# Shaping a minibinder for a Faecalicoccus flavodoxin domain

The target is a flavodoxin domain-containing protein from Faecalicoccus.

Target sequence: MNIILYGSRYGTAQRYAKELSKRTNINAVSFENVQDINMYDEIIYIGSLYAGSVLGLAKTFKKIKDASGKTIILVTIGLSDPLDDKNIHAIEKNIRNQIPNEIFNSIKKIFHFRGAIDYNKLSFGHKTMMKLLYNAIKNKPKEALTAVDRAIIETYNKKVDFTNFQELEKIICEM

Starting binder: SDELSPELKELIRRLAKLAAKIIKAKQRGRYDRAKVREFARLLKEFRKKGKDNEEAQELFAMFLQVLKNYLGFDEDFDFDD

A model of the two together, with the target as the first chain:
Amino acid sequence: MNIILYGSRYGTAQRYAKELSKRTNINAVSFENVQDINMYDEIIYIGSLYAGSVLGLAKTFKKIKDASGKTIILVTIGLSDPLDDKNIHAIEKNIRNQIPNEIFNSIKKIFHFRGAIDYNKLSFGHKTMMKLLYNAIKNKPKEALTAVDRAIIETYNKKVDFTNFQELEKIICEM
Amino acid sequence: SDELSPELKELIRRLAKLAAKIIKAKQRGRYDRAKVREFARLLKEFRKKGKDNEEAQELFAMFLQVLKNYLGFDEDFDFDD
Repeated sequence: MNIILYGSRYGTAQRYAKELSKRTNINAVSFENVQDINMYDEIIYIGSLYAGSVLGLAKTFKKIKDASGKTIILVTIGLSDPLDDKNIHAIEKNIRNQIPNEIFNSIKKIFHFRGAIDYNKLSFGHKTMMKLLYNAIKNKPKEALTAVDRAIIETYNKKVDFTNFQELEKIICEM
Repeated sequence: SDELSPELKELIRRLAKLAAKIIKAKQRGRYDRAKVREFARLLKEFRKKGKDNEEAQELFAMFLQVLKNYLGFDEDFDFDD
């Protein structure tokens, strides 16, 4: 049995999950609504990144009793450049810290796609944080900017949509 | 609900204000250890009071990254009781 799970606060991971569901006829469910993850042989988890952590990943993957014999594909949705090797390494290090090592090692493939942000729809807390981060980095020389710093500058005070459904072909080829 | 309590919102304001002062001092070549320690202490209080709120848990992780990456915190900090 196959399932698509998603963790989404502002809807971008859900949009990717629903489009993948449409193309594959696999049911897509929020991580909050999955009843028994252990029923499934193939799990595709699509989650939004918040401070390098994948939304809902730890809560979901701790419920896996035996990862052997399962196919696990993980997809992160973020605003930073998924082609920047240092950025990708940092994201995957944080994922390893978020879940048990044996479950991390059972992941067949990790994909990193870009998402979307509408600054004006952010909560009070997230707006406060974005303002703080932007002010901390806005005067850095270009050479000192990380991929996360560049994403903050690129999206601050804006509505930006980097969603690209062509990236889903990579998941389908891996299935 | 999605809404943070007024107490958690006030802690967010205090954390942000304190971080801004630390960053300004750092940009002038000064490490304000007392304010960095106060930020860490407030962040511990924020974690404790926000442990049952998902947005607060997300914001804790983000403030922790601010402390480590932008405020010059150079050692381990115990956020547990």

Every structure and outcome here is a computer prediction, not a measurement.

## The binder's third helix and its surroundings

Trial 1 pairs E54S with L59K. Binder Glu54 forms a salt bridge with target Lys59, while binder Leu59 rests against target Gly125 and His126. Is this change favorable?

Result: No, predicted binding falls sharply, and the starting design remains the running best. The binder's new lysine hydrogen-bonds to target Tyr50 and Ser123, but the salt bridge disappears. Those bonds may not repay losing an ion pair and putting a charge in leucine's place.

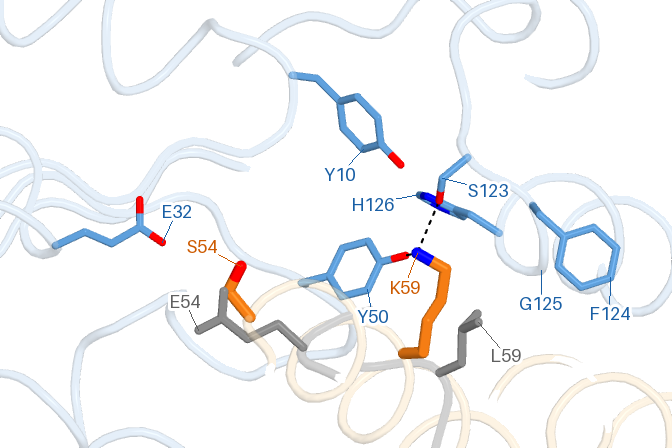
L59K and E54S near target Glu32, Tyr50, Ser123 and His126, with old side chains gray, new ones orange and target residues blue. Each close-up shows one of several predicted models, with close polar atoms joined by dashes; the text counts only contacts that most of the models share.

Trial 2 makes Y31R and Y70H. Binder Tyr31, in a loop, has no lasting target contact; Tyr70 touches target Leu133, Ala136 and Ile137 and hydrogen-bonds to Asp149. Do the replacements reduce binding?

Result: No, predicted binding increases, and both join the running best. His70 keeps only target Ala136 and Arg31 finds no steady partner, so the contacts do not explain the gain.

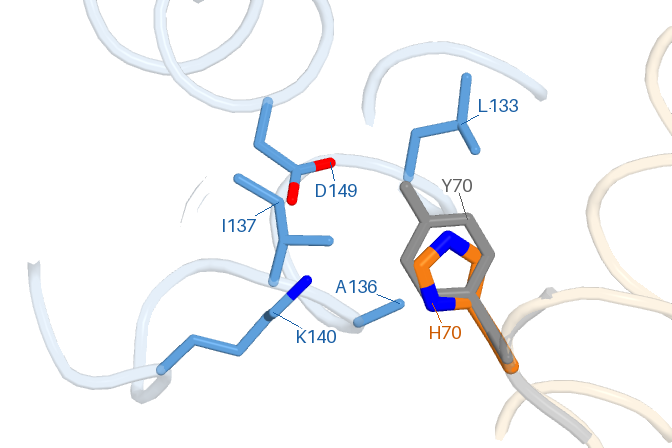
Y70H beside target Leu133, Ala136, Ile137 and Asp149.

Trial 3 tries A20N and R33E. Binder Ala20, on the first helix, grazes target Leu132; Arg33, on the second, makes no stable target contact. Would you keep this variant?

Result: Either way, as modelled binding hardly shifts; the running best stays. Asn20 only brushes target Leu132 and Asn135, and Glu33 remains unengaged, probably leaving little to gain or lose.

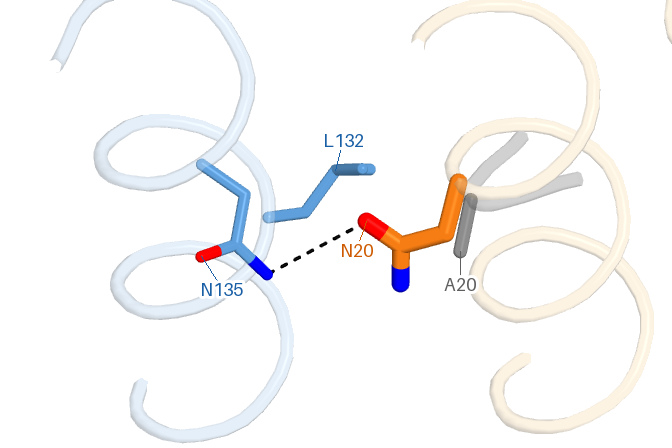
A20N beside target Leu132 and Asn135.

Trial 4 combines E54D and M62Q. Binder Glu54 pairs with target Lys59, and Met62 lies against target Ala51, His126 and Met129. How does affinity change?

Result: It is predicted to fall. Asp54 keeps the salt bridge but sits near the like-charged target Glu32. Gln62 touches target Tyr50 and Met129 and hydrogen-bonds to His126, yet its polar amide may suit this largely nonpolar patch less than methionine does.

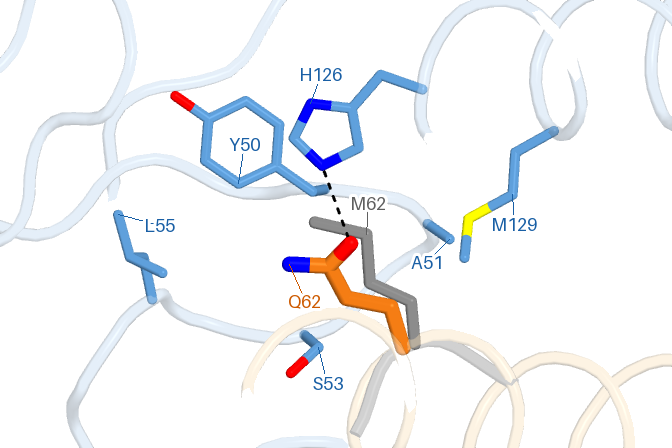
M62Q near target Tyr50, Ala51, His126 and Met129, with the old binder laid onto the new pose.

## The paired first and third helices

Trial 5 makes I12L and R13K on the first helix. Binder Ile12 and Arg13 both touch target Phe124, and the isoleucine also reaches target Thr128. Would binding be better or worse?

Result: Worse, by prediction. Both new residues still meet target Phe124, but Leu12 touches target Gly125 rather than Thr128. Moving a side chain's branch point may be enough to disturb the fit.

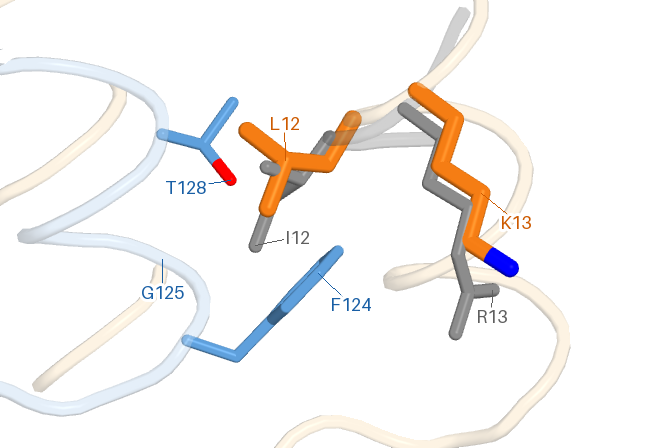
I12L and R13K beside target Phe124, Gly125 and Thr128.

Trial 6 introduces A19L and Q65R. Binder Ala19 sits against target Leu132, and Gln65 skims target Ala51. How would you describe the impact?

Result: Negative for predicted binding. Leu19 keeps target Leu132, while Arg65 hydrogen-bonds to the backbone of target Ala51 and touches Gly52. Binder Glu58 and Leu59 lose contacts with target His126, suggesting that the added bulk shifts the third helix.

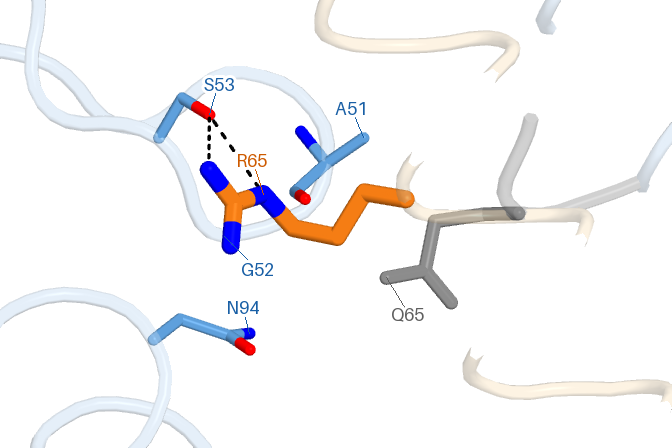
Q65R beside target Ala51, Gly52 and Ser53.

Trial 7 pairs I23A with F63L. Binder Ile23 meets target Ala136, and Phe63 spans target Met129 and Leu132. Is the change favorable?

Result: No, it is predicted to be strongly unfavorable. Ala23 loses its hold, and Leu63 retains only target Met129. Binder Ala16 now meets target Leu132, but apparently cannot compensate for shrinking two hydrophobic side chains.

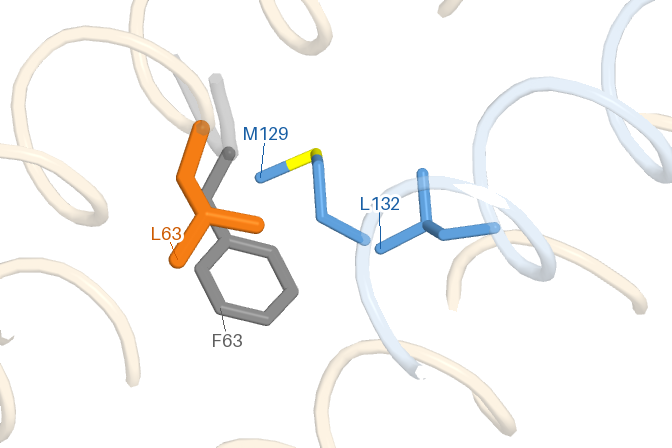
F63L beside target Met129 and Leu132.

Trial 8 tries R13F and Q65G. Binder Arg13 leans on target Phe124, while Gln65 lightly touches target Ala51. Does this reduce binding?

Result: Yes, computed binding drops. Neither new residue keeps steady contact, so no aromatic pairing with target Phe124 appears. Glycine may also loosen the third helix.

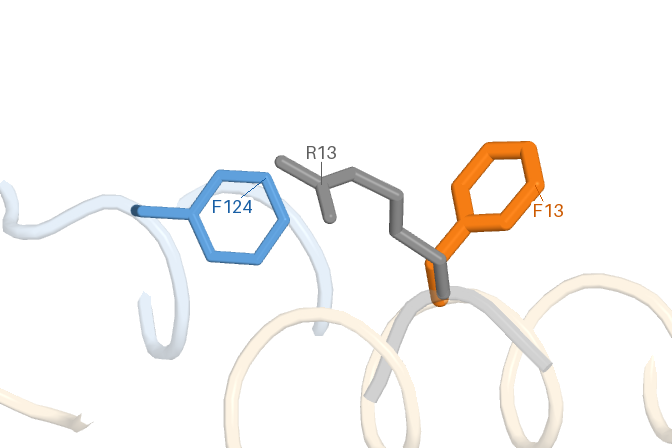
R13F with target Phe124.

Trial 9 combines E55D and F63Y. Binder Glu55 hydrogen-bonds to target Ser123 and His126; Phe63 covers target Met129 and Leu132. Keep it or drop it?

Result: Drop it; predicted binding suffers. Asp55 trades those bonds for a salt bridge with target Arg9. Tyr63 hydrogen-bonds to the target backbone at Gly125 and Met129 but leaves Leu132. The new polar contacts seem worth less than those they displace.

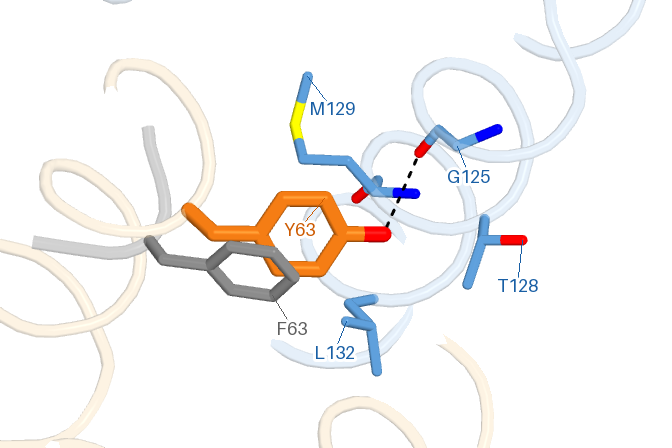
F63Y beside target Gly125, Met129 and Leu132.

## The ends of the first helix

Trial 10 makes Q27R and A40I. Binder Gln27 grazes target Asn135 and Asn139; Ala40, on the second helix, has no lasting target contact. What happens to affinity?

Result: It is predicted to rise, and both replacements enter the running best. Arg27 hydrogen-bonds to the backbone of target Asn135, while Ile40 stays unengaged. Arginine's reach plausibly secures this edge, though neither replacement is tested alone.

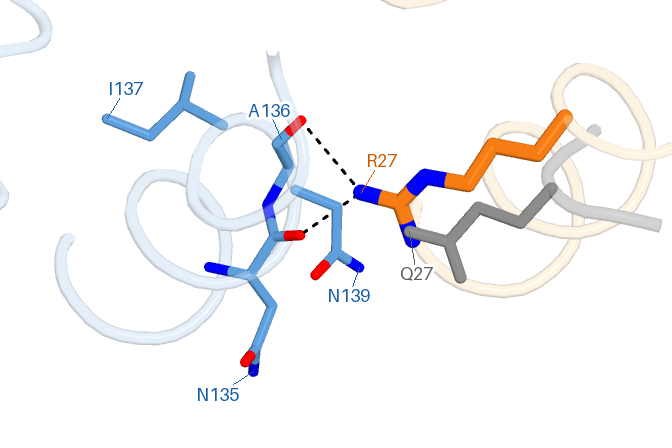
Q27R beside target Asn135, Ala136 and Asn139.

Trial 11 introduces K9W and I12M. Binder Lys9 touches target Phe124, and Ile12 nestles against target Phe124, Gly125 and Thr128. Would the binder do better or worse?

Result: Much worse, in the prediction. Trp9 covers target Phe124 and Gly125, leaving Met12 only target Thr128. Binder Arg13 loses its packing and Glu54 its salt bridge, perhaps because the bulky ring crowds its neighbors and shifts the binder.

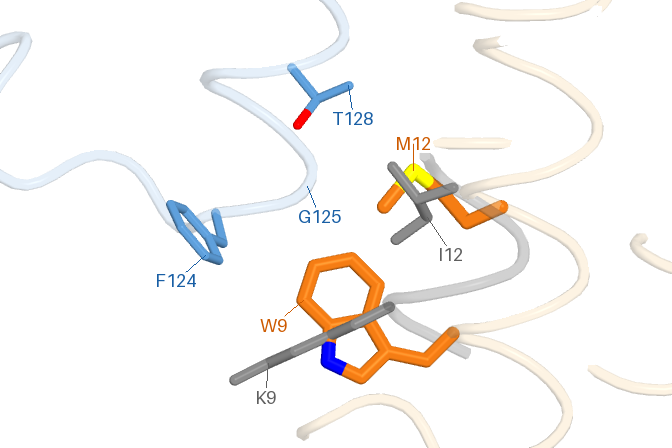
K9W and I12M beside target Phe124, Gly125 and Thr128.

## The hydrophobic center and its flanks

Trial 12 pairs E55H with M62F. Binder Glu55 engages target Ser123 and His126; Met62 fits among target Tyr50, Ala51, His126 and Met129. What is the impact on binding?

Result: It is expected to be negative. His55 keeps both partners and adds target Arg9, which loses its packing with binder Glu58. Phe62 additionally reaches target Leu133. Removing an acid near the target's arginine, or forcing in a rigid ring, may outweigh the extra contacts.

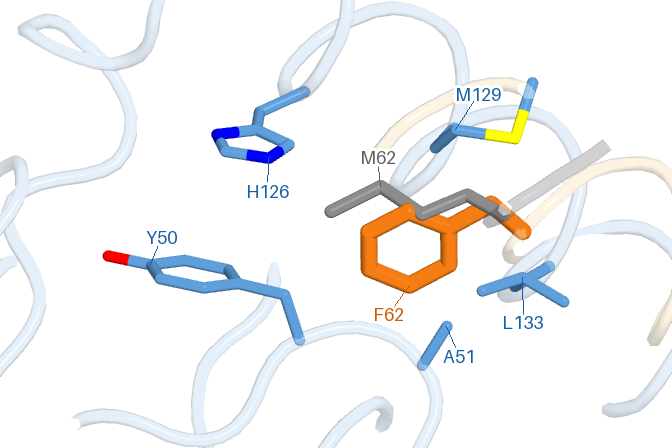
M62F among target Tyr50, Ala51, His126, Met129 and Leu133.

Trial 13 tries K9R and V66W. Binder Lys9 lies along target Phe124, and Val66 contacts target Met129 and Leu132. Is this favorable?

Result: No, modelled binding falls steeply. Binder Arg9 preserves the contact with target Phe124, but Trp66 keeps only target Leu132. Tryptophan may be too large for valine's space.

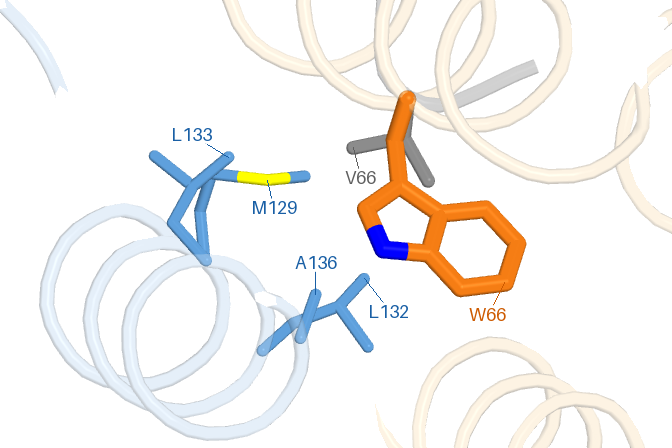
V66W beside target Met129, Leu132, Leu133 and Ala136.

Trial 14 combines V66W with L4N. Binder Val66 meets target Met129 and Leu132, while Leu4, in a loop, brushes target Gly125. Does this pairing reduce binding?

Result: Yes, predicted binding declines. Asn4 has no steady contact, and Trp66 again misses target Met129. Two losses sharing V66W cast suspicion on it without isolating it.

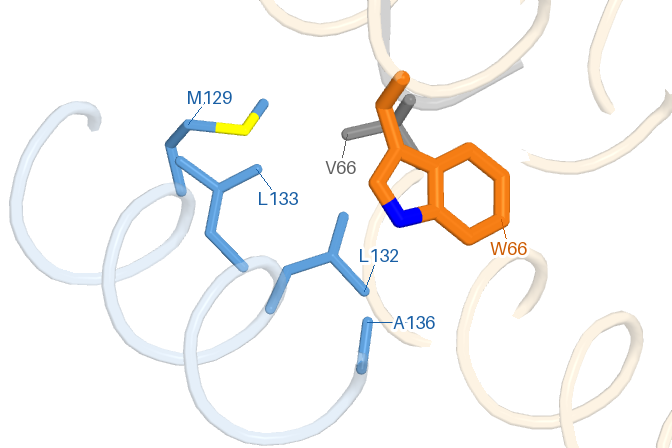
V66W near target Met129, Leu132, Leu133 and Ala136.

Trial 15 makes I23V and R27V. Binder Ile23 touches target Ala136, and Arg27 bonds to the backbone of target Asn135. Is the variant worth keeping?

Result: No, computed binding suffers. Val23 still reaches target Ala136, but Val27 loses contact. Valine's side chain cannot donate a hydrogen bond, which may account for part of the decline.

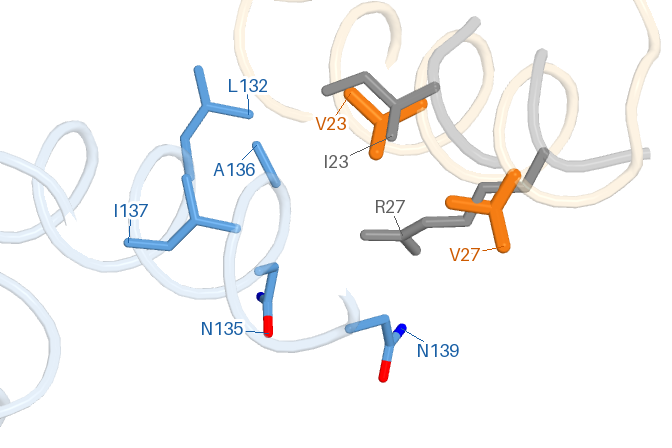
I23V and R27V beside target Asn135 and Ala136.

Trial 16 introduces I12V and F63I. Binder Ile12 contacts target Phe124, Gly125 and Thr128; Phe63 contacts target Met129 and Leu132. How does affinity respond?

Result: It is predicted to drop. Val12 gives up target Gly125, and Ile63 gives up target Leu132. Hydrophobicity alone seems insufficient without the original size and shape.

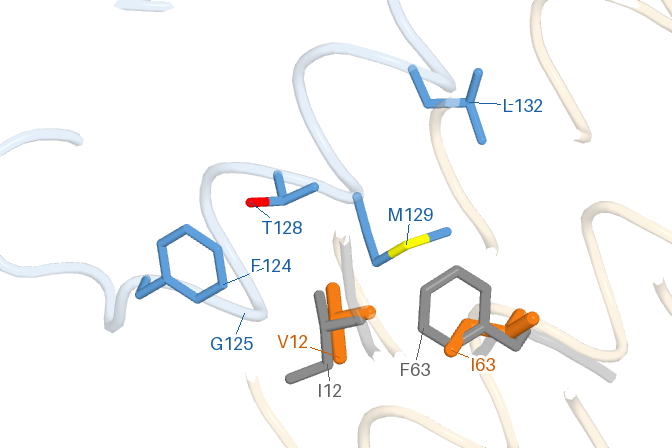
I12V and F63I near target Phe124, Gly125, Thr128, Met129 and Leu132.

Trial 17 pairs E58D with F63R. Binder Glu58 forms a salt bridge with target Arg9, hydrogen-bonds to His126 and touches Tyr50 and Leu55. Binder Phe63 rests on target Met129 and Leu132. Better or worse?

Result: Far worse for predicted binding. Asp58 keeps the bridge and bonds to target Tyr50 instead of His126. Arg63 engages target His126, Met129 and Met130 but leaves Leu132, and binder Glu54 loses its salt bridge. A shorter acid and a charge in the hydrophobic center probably unsettle the interface.

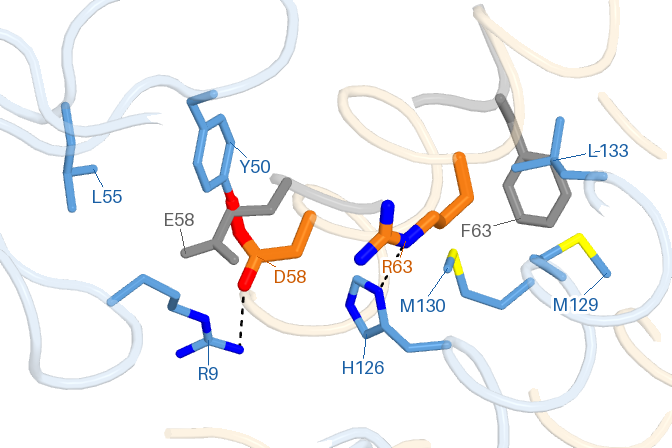
E58D and F63R near target Arg9, Tyr50, His126, Met129 and Met130.

## The whole interface

The overall best is the design from trial 10, which carries Q27R, Y31R, A40I and Y70H. It is predicted to bind better than the start, with a confidently modelled interface.

Final binder: SDELSPELKELIRRLAKLAAKIIKAKRRGRRDRAKVREFIRLLKEFRKKGKDNEEAQELFAMFLQVLKNHLGFDEDFDFDD

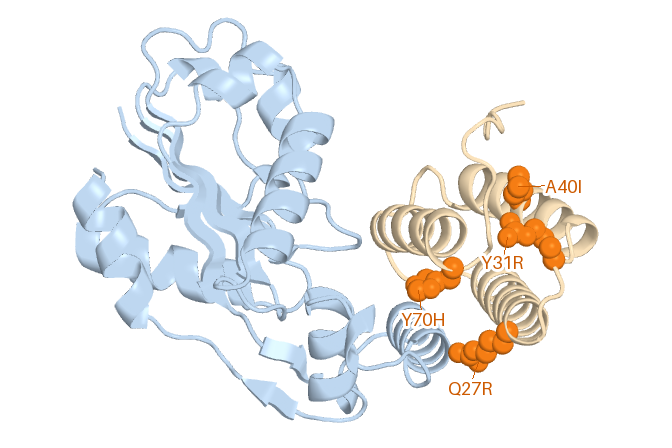
The final complex, with the target pale blue, the binder pale orange and side chains that differ from the start as orange spheres.

What does this target want from a binder? Because replacements come in pairs, each position's preference is an inference. The predictions favor a closely fitted hydrophobic center: flexible Met62, aromatic Phe63 and compact Val66 on the binder, around target Met129 and Leu132. On the first helix, they favor Ile12 with long Lys9 and Arg13 against target Phe124, small Ala19 against target Leu132, and Ile23 against target Ala136.

Around that center, they favor glutamates at binder positions 54, 55 and 58, long enough to reach target Lys59, Ser123, His126 and Arg9. A long hydrogen-bond donor at binder position 27 appears to suit the backbone of target Asn135.

The predictions argue against shortening those acids, trimming or enlarging the fitted hydrophobic residues, and putting polar or charged groups in the center, even when doing so adds hydrogen bonds.